Scientist: The target is an Rrf2 family transcriptional regulator from Gammaproteobacteria, with this sequence: MKISSKARYAIQSMLQLALSPDARPVTLSQLTQQQGISPSYLEQLLAGLRGQTLVSGVRGPGGGYRLAKAADKISIEDIIIAVHEEHVIRPPKSQHEDSLYNDMWWDLSERLQSFLTGISLADLMAREDVQRHLHEQHLLKGRQPETMA

The starting minibinder is: SREEIIKLIKAMMKSDDAREIYELQQKLRRVLKEQGIPEEDIEEFIDLLEIELFVQDPELYDELEAIEEEEQ

Modelled complex:
């Protein structure tokens, strides 16, 4: 799967957790229903997010997942790093001794990193177009948006 | 050249037309390949730029994704 698709599902899942009424935990079933992806794939994303202390699990009735940090303390870069285990937004692993290739790639990667580090989950939550997109995508994949605020 | 790559990226991020973005992506792939960057690294970089696009304009990202699937 493309890095952009993986990042998209992770960001959308984080938004769903952040927008949950009264910070109520969101179950795996609710997340899979909203995203239209398999439970096992979503569990993989959540494992990464939990491993980086971005989400936490809640046991028992009414349990599920919720944010482990305030939304304004979670950057988009944090989310991408959490679900992309190897390297995200950094120089390629193959280190060429030719500095021109590495300098160019580093500059491009640094630009992207600065952008993604500078945007928080809270910034996305505040955007009406982002909230609308999340609702529209849910309607296209499901017919029951009442679980979202 | 470096300047050409930066110009292409800026044009991609300013566009509101998914077909234009797709064409600019194809051009960017060609330019990066000519610089000797491995195809694997090129695709990873393009994917990262698509994350930026998603964050900036989720609807435009979905339109681009649909074009990409259609052209494949």

Colleague: Every structure and binding outcome here is a computed prediction, and nothing has been measured.

Scientist: What happens with R2E in the binder's first helix and F54A in its third?

Colleague: That design is a poorer predicted binder than the start, with no reliable placement on the target. Arg2 originally forms a salt bridge with the target's Asp107, which glutamate would repel. Phe54 rests against the target's Arg8, Ile11 and Gln12, a surface alanine is probably too small to cover. Either swap could be responsible.

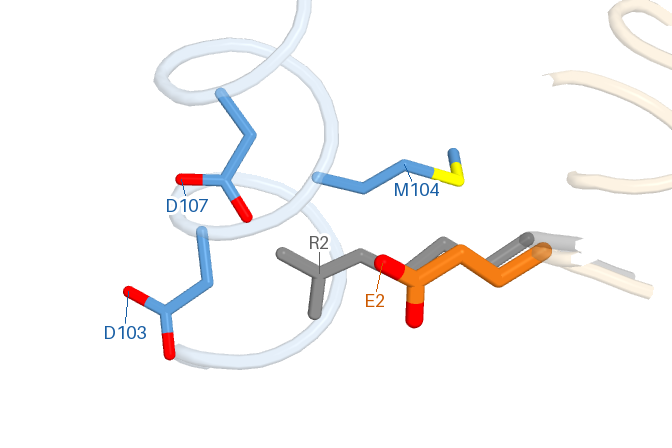
R2E near the target's Asp103, Met104 and Asp107, with the variant laid onto the earlier pose, the old side chain gray, the new orange and target residues blue. Dashes in these pictures mark polar contacts in a single prediction; the description keeps to bonds found in a majority of the models.

Scientist: How about Q35M in helix 2 with P58M in helix 4?

Colleague: This is a better predicted binder, and it becomes the incumbent, carrying both swaps forward. Position 35 gives up the target's Met104 and only grazes its Tyr101. Pro58 touches just the target's His133, whereas Met58 also reaches Val130 and makes a backbone hydrogen bond to Asp129. A longer nonpolar side chain plausibly fills that patch better, though the pairing leaves the credit uncertain.

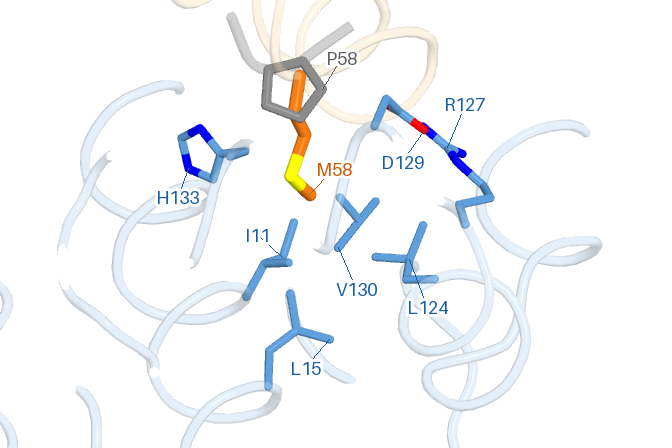
P58M among the target's Leu15, Asp129, Val130 and His133.

Scientist: And D47T in helix 3 with Y61D in helix 4?

Colleague: The result is a far poorer predicted binder than the incumbent, and its docking is uncertain. Asp47 normally lies against the target's Lys2, Ile3 and Ser4, hydrogen bonding to the Ile3 backbone. Tyr61 leans on the target's Arg8 and hydrogen bonds to it. The swaps remove a carboxylate suited to backbone NH groups and a broad ring suited to arginine.

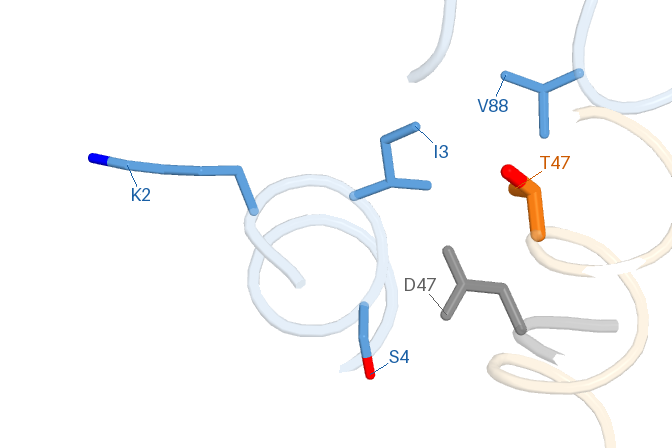
D47T beside the target's Lys2, Ile3, Ser4 and Val88.

Scientist: What about D47N with E52R, both in helix 3?

Colleague: They make a poorer predicted binder. Asn47 hydrogen bonds to the target's Ser4 but loses the bond to its Ile3 backbone. Arg52 still touches the target's Phe115, yet gives up Glu52's contact with Leu112 and salt bridge with Arg111. Both swaps remove negative charge near basic target residues, which may explain the decline.

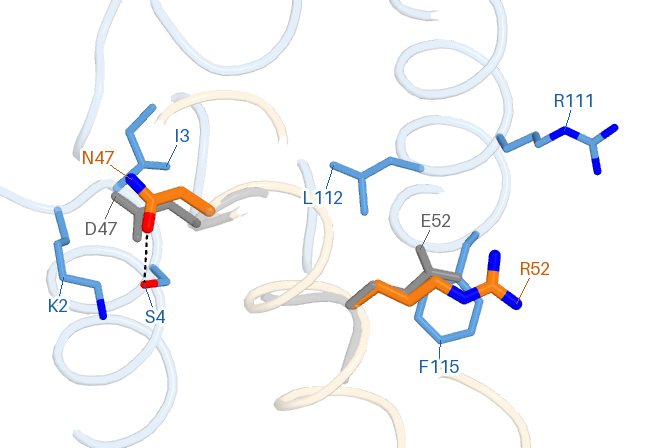
D47N and E52R with the target's Lys2, Ile3, Ser4, Arg111, Leu112 and Phe115.

Scientist: Suppose we take L48F in helix 3 and E59N in helix 4?

Colleague: Predicted binding is about the same, so the incumbent stays. Phe48 keeps the target's Leu112 and trades Val88 and Trp105 for Ile89, exchanging nonpolar partners. Asn59 remains against the target's Asp129 and Arg132, losing the salt bridge to Arg132 but also a likely repulsion from Glu136. Those effects may cancel.

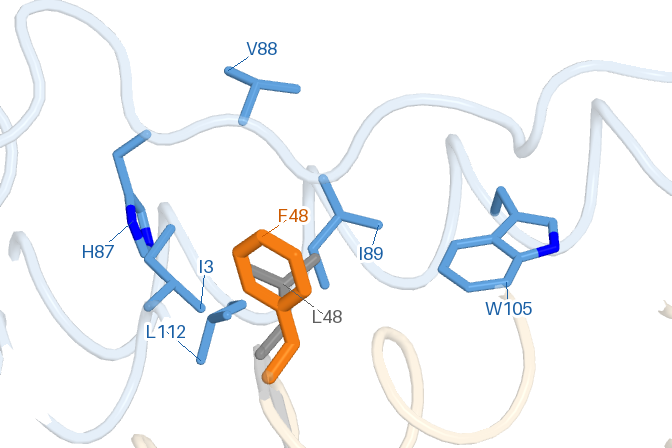
L48F amid the target's Val88, Ile89, Trp105 and Leu112.

Scientist: What do F54Y and, in helix 4, E65Q do?

Colleague: They leave a comparable predicted binder, and neither is kept. Tyr54 holds the target's Arg8 and Ile11 but drops Gln12. Gln65 replaces a salt bridge to the target's Arg8 with a hydrogen bond to its Lys2. Preserving the ring at 54 and a polar group at 65 seems sufficient.

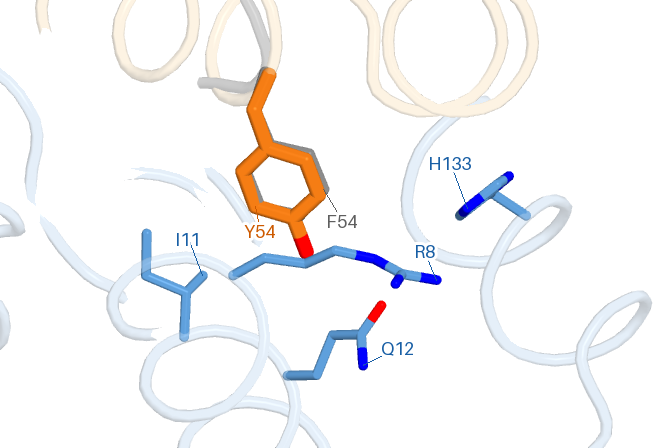
F54Y facing the target's Arg8, Ile11, Gln12 and His133.

Scientist: How does L48I fare with M58Q?

Colleague: It is a much poorer predicted binder. Ile48 retains the target's Leu112 but loses Val88 and Trp105, perhaps because it branches closer to the backbone. Gln58 leaves the target's Asp129, Val130 and His133, and merely brushes Gln12 and Leu15. Glutamine is about as long as methionine, but its polar amide probably suits this patch less.

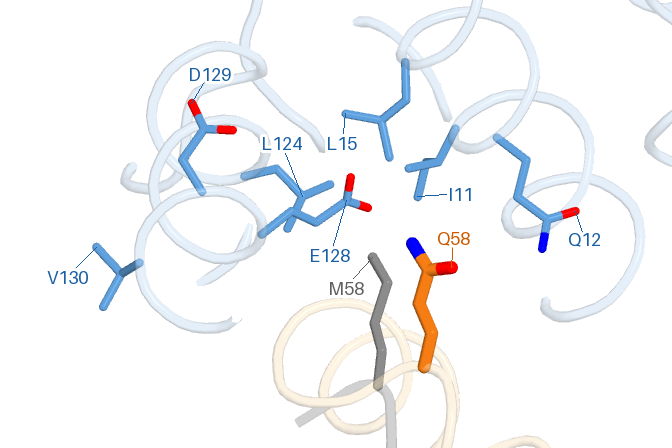
M58Q near the target's Gln12, Leu15, Asp129 and Val130.

Scientist: What if D16K, in a binder loop, accompanies M58P?

Colleague: We get a poorer predicted binder. Position 16 has no consistent target contact with either residue. Proline at 58 again touches only the target's His133, losing Val130 and the backbone bond to Asp129. That points toward Met58 as a source of the earlier gain, although reversing the charge at 16 could act indirectly.

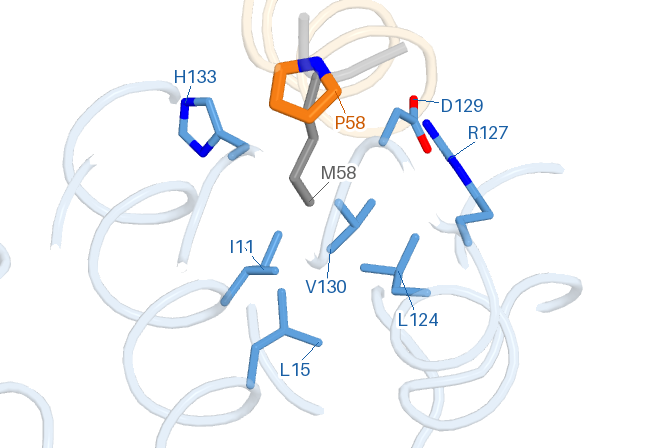
M58P next to the target's Asp129, Val130 and His133.

Scientist: And E44Q in helix 3 together with M58Q?

Colleague: This pair gives a far poorer predicted binder, with no trustworthy arrangement of the complex. In the incumbent, Glu44 forms a salt bridge with the target's Arg90, which neutral glutamine cannot do. Gln58 again puts an amide where methionine meets the target's Val130. Their separate costs are unknown.

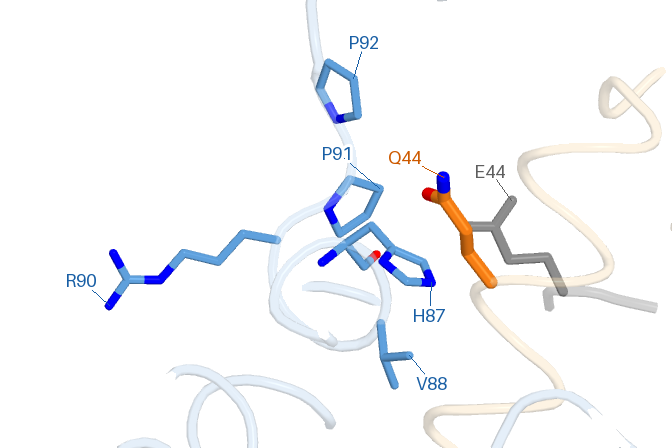
E44Q alongside the target's Val88, Arg90 and Pro92.

Scientist: What comes of D47N with E52D?

Colleague: A much poorer predicted binder, whose position on the target is unresolved. Asn47 removes the charge near the start of the target chain. Asp52 keeps its charge but may be too short to reach the target's Arg111 while lying along Leu112 and Phe115. It fares worse than Arg52 does with the same partner swap, suggesting that length matters here.

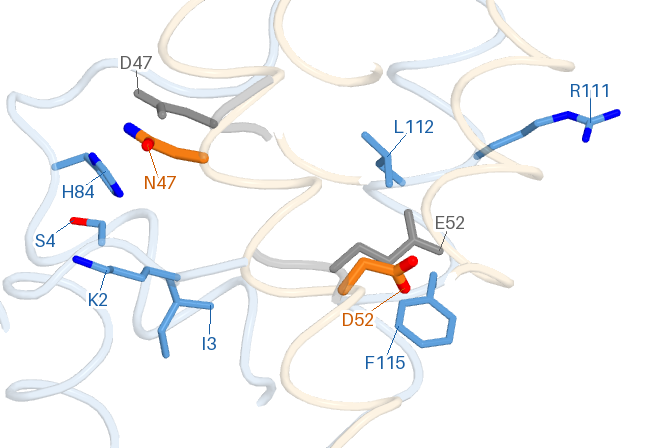
D47N and E52D with the target's Ile3, Ser4, Arg111, Leu112 and Phe115.

Scientist: How about I5Q in helix 1 with M58Q?

Colleague: The design is a far poorer predicted binder. Gln5 still touches the target's Met104, as Ile5 does. Gln58, however, loses methionine's contacts and only skims the target's Gln12 and Arg127. The same large drop with different partner swaps makes Gln58 the likely common cause.

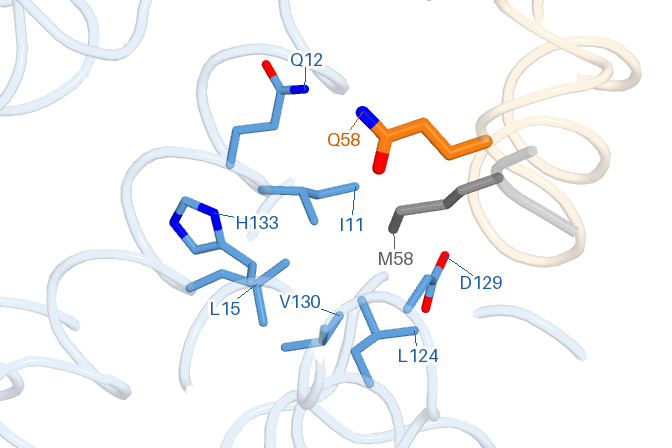
M58Q surrounded by the target's Gln12, Leu15, Val130 and His133.

Scientist: What is the effect of I9Y in helix 1 and Y61Q?

Colleague: Together they yield a much poorer predicted binder. Ile9 hardly reaches the target's Arg111, while Tyr9 settles against its Leu108. But Gln61 has no lasting target contact, so the hold on Arg8 from that position disappears. The binder's Leu49 also loses the target's Leu108. The missing ring at 61 is a reasonable suspect, though Tyr9 may contribute.

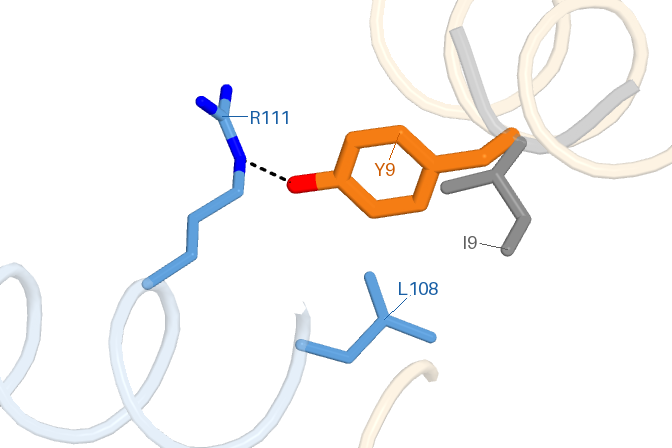
I9Y by the target's Leu108 and Arg111.

Scientist: And I5W with I37F, in the loop before helix 3?

Colleague: It is neither a better nor a poorer predicted binder, and the incumbent remains. Trp5 meets the target's Met104 just as isoleucine does. Phe37 switches from the target's Tyr101 to its His96. These sites appear to have room for larger rings, with no net benefit.

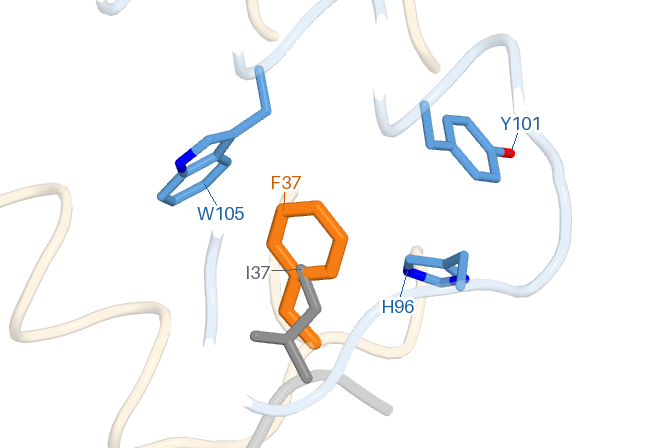
I37F near the target's His96, Tyr101 and Trp105.

Scientist: What about F45M in helix 3 with Y61F?

Colleague: That is a better predicted binder, and both swaps pass into the new incumbent. Met45 keeps the target's Trp105 and Leu108 and exchanges Met104 for Tyr101, so a flexible chain may fit more easily between those rings. Phe61 still lies against the target's Arg8 without tyrosine's hydrogen bond, suggesting the hydroxyl is dispensable. The binder's Glu59 and Asp62 also no longer sit close to the target's acidic Glu136. Neither swap can be credited alone.

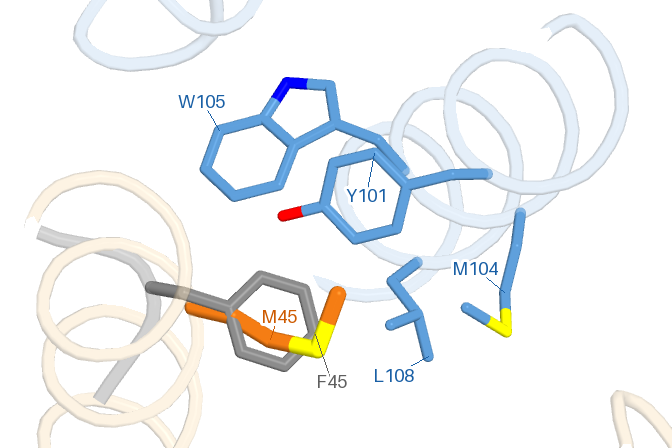
F45M among the target's Tyr101, Met104, Trp105 and Leu108.

Scientist: From there, how do D47A and F61L do?

Colleague: They produce a far poorer predicted binder. The incumbent's Asp47 hydrogen bonds to the backbone of the target's Ile3 and Ser4, and to the serine side chain. Ala47 loses all of that and scarcely touches them. Leu61 only brushes the target's Arg8, which hints that being nonpolar is not enough and a flat ring matters.

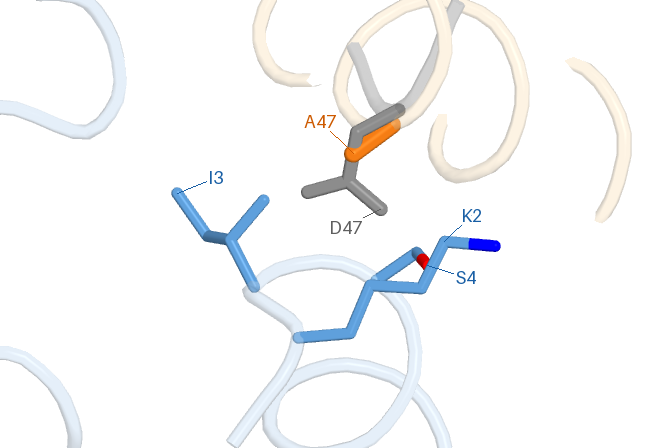
D47A opposite the target's Lys2, Ile3 and Ser4.

Scientist: What happens when I9Y is paired with D47T?

Colleague: This too is a much poorer predicted binder. Tyr9 touches the target's Leu108, which Ile9 already does in this incumbent. Thr47 stays against the target's Ile3 and Ser4 but makes none of aspartate's hydrogen bonds. The binder's Arg2 also loses its salt bridge to the target's Asp107. Both swaps appear in earlier declines, so the blame is hard to divide.

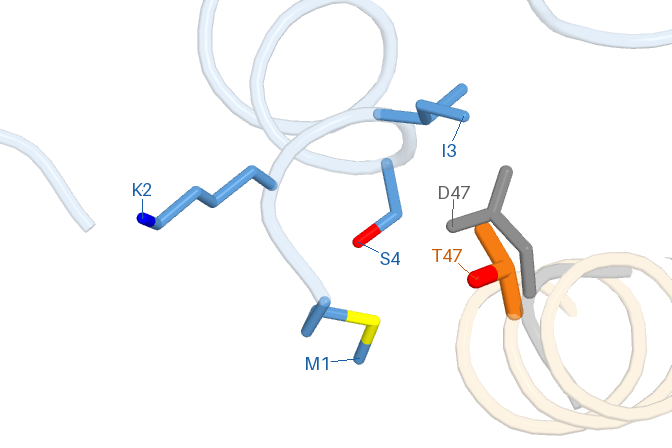
D47T against the target's Met1, Lys2, Ile3 and Ser4.

Scientist: And E40Q with V55D, both in helix 3?

Colleague: The outcome is a far poorer predicted binder, with no dependable binding geometry. Glu40 has only a glancing contact with the target's Lys93. Val55 nestles against the target's Phe115 and Leu116 and makes a backbone hydrogen bond to Arg127. Burying a charge in that nonpolar patch is probably the greater cost.

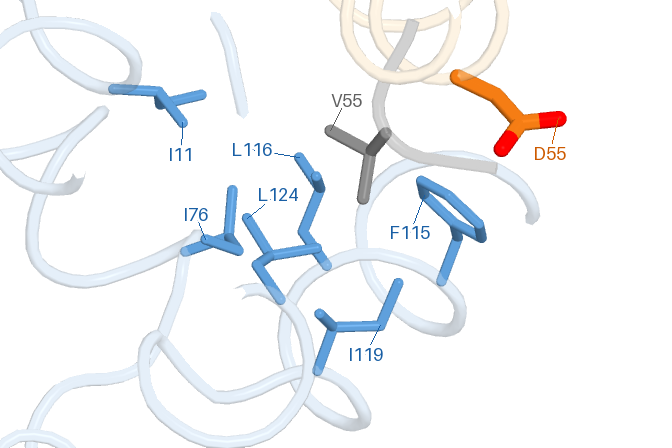
V55D among the target's Ile11, Phe115, Leu116 and Ile119.

Scientist: Which design is best overall?

Colleague: The one carrying Q35M, F45M, P58M and Y61F. It is a far better predicted binder than the start, with a confidently modelled interface. Its sequence is: SREEIIKLIKAMMKSDDAREIYELQQKLRRVLKEMGIPEEDIEEMIDLLEIELFVQDMELFDELEAIEEEEQ

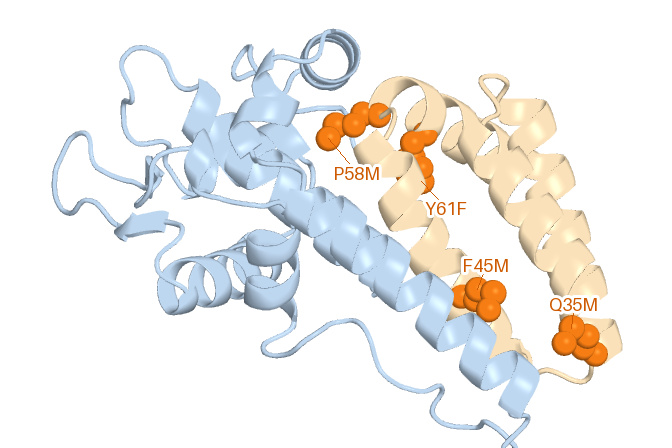
The final complex, with the target pale blue, the binder pale orange and side chains that differ from the start as orange spheres.

Scientist: So what does this target want from a binder?

Colleague: The predictions favor a largely nonpolar face on helix 3, supported by helix 4. The binder's Met45, Leu48, Ile51 and Val55 cover a target surface that includes Ile3, Tyr101, Trp105, Leu108, Leu112 and Phe115. They also favor methionine at 58 against the target's Val130 and His133, and aromatic rings at 54 and 61 beside its Arg8.

Among polar residues, they favor aspartate at 47 for hydrogen bonds to the target's Ile3 and Ser4, and glutamate at 52 to reach its Arg111. Binder positions 5, 37, 59 and 65 look more forgiving.

Since the swaps come in pairs, the cautions are inferences. The predictions argue against replacing Asp47, putting glutamine or proline at 58, removing either ring, shortening Glu52 or reversing its charge, and placing a charge at 55.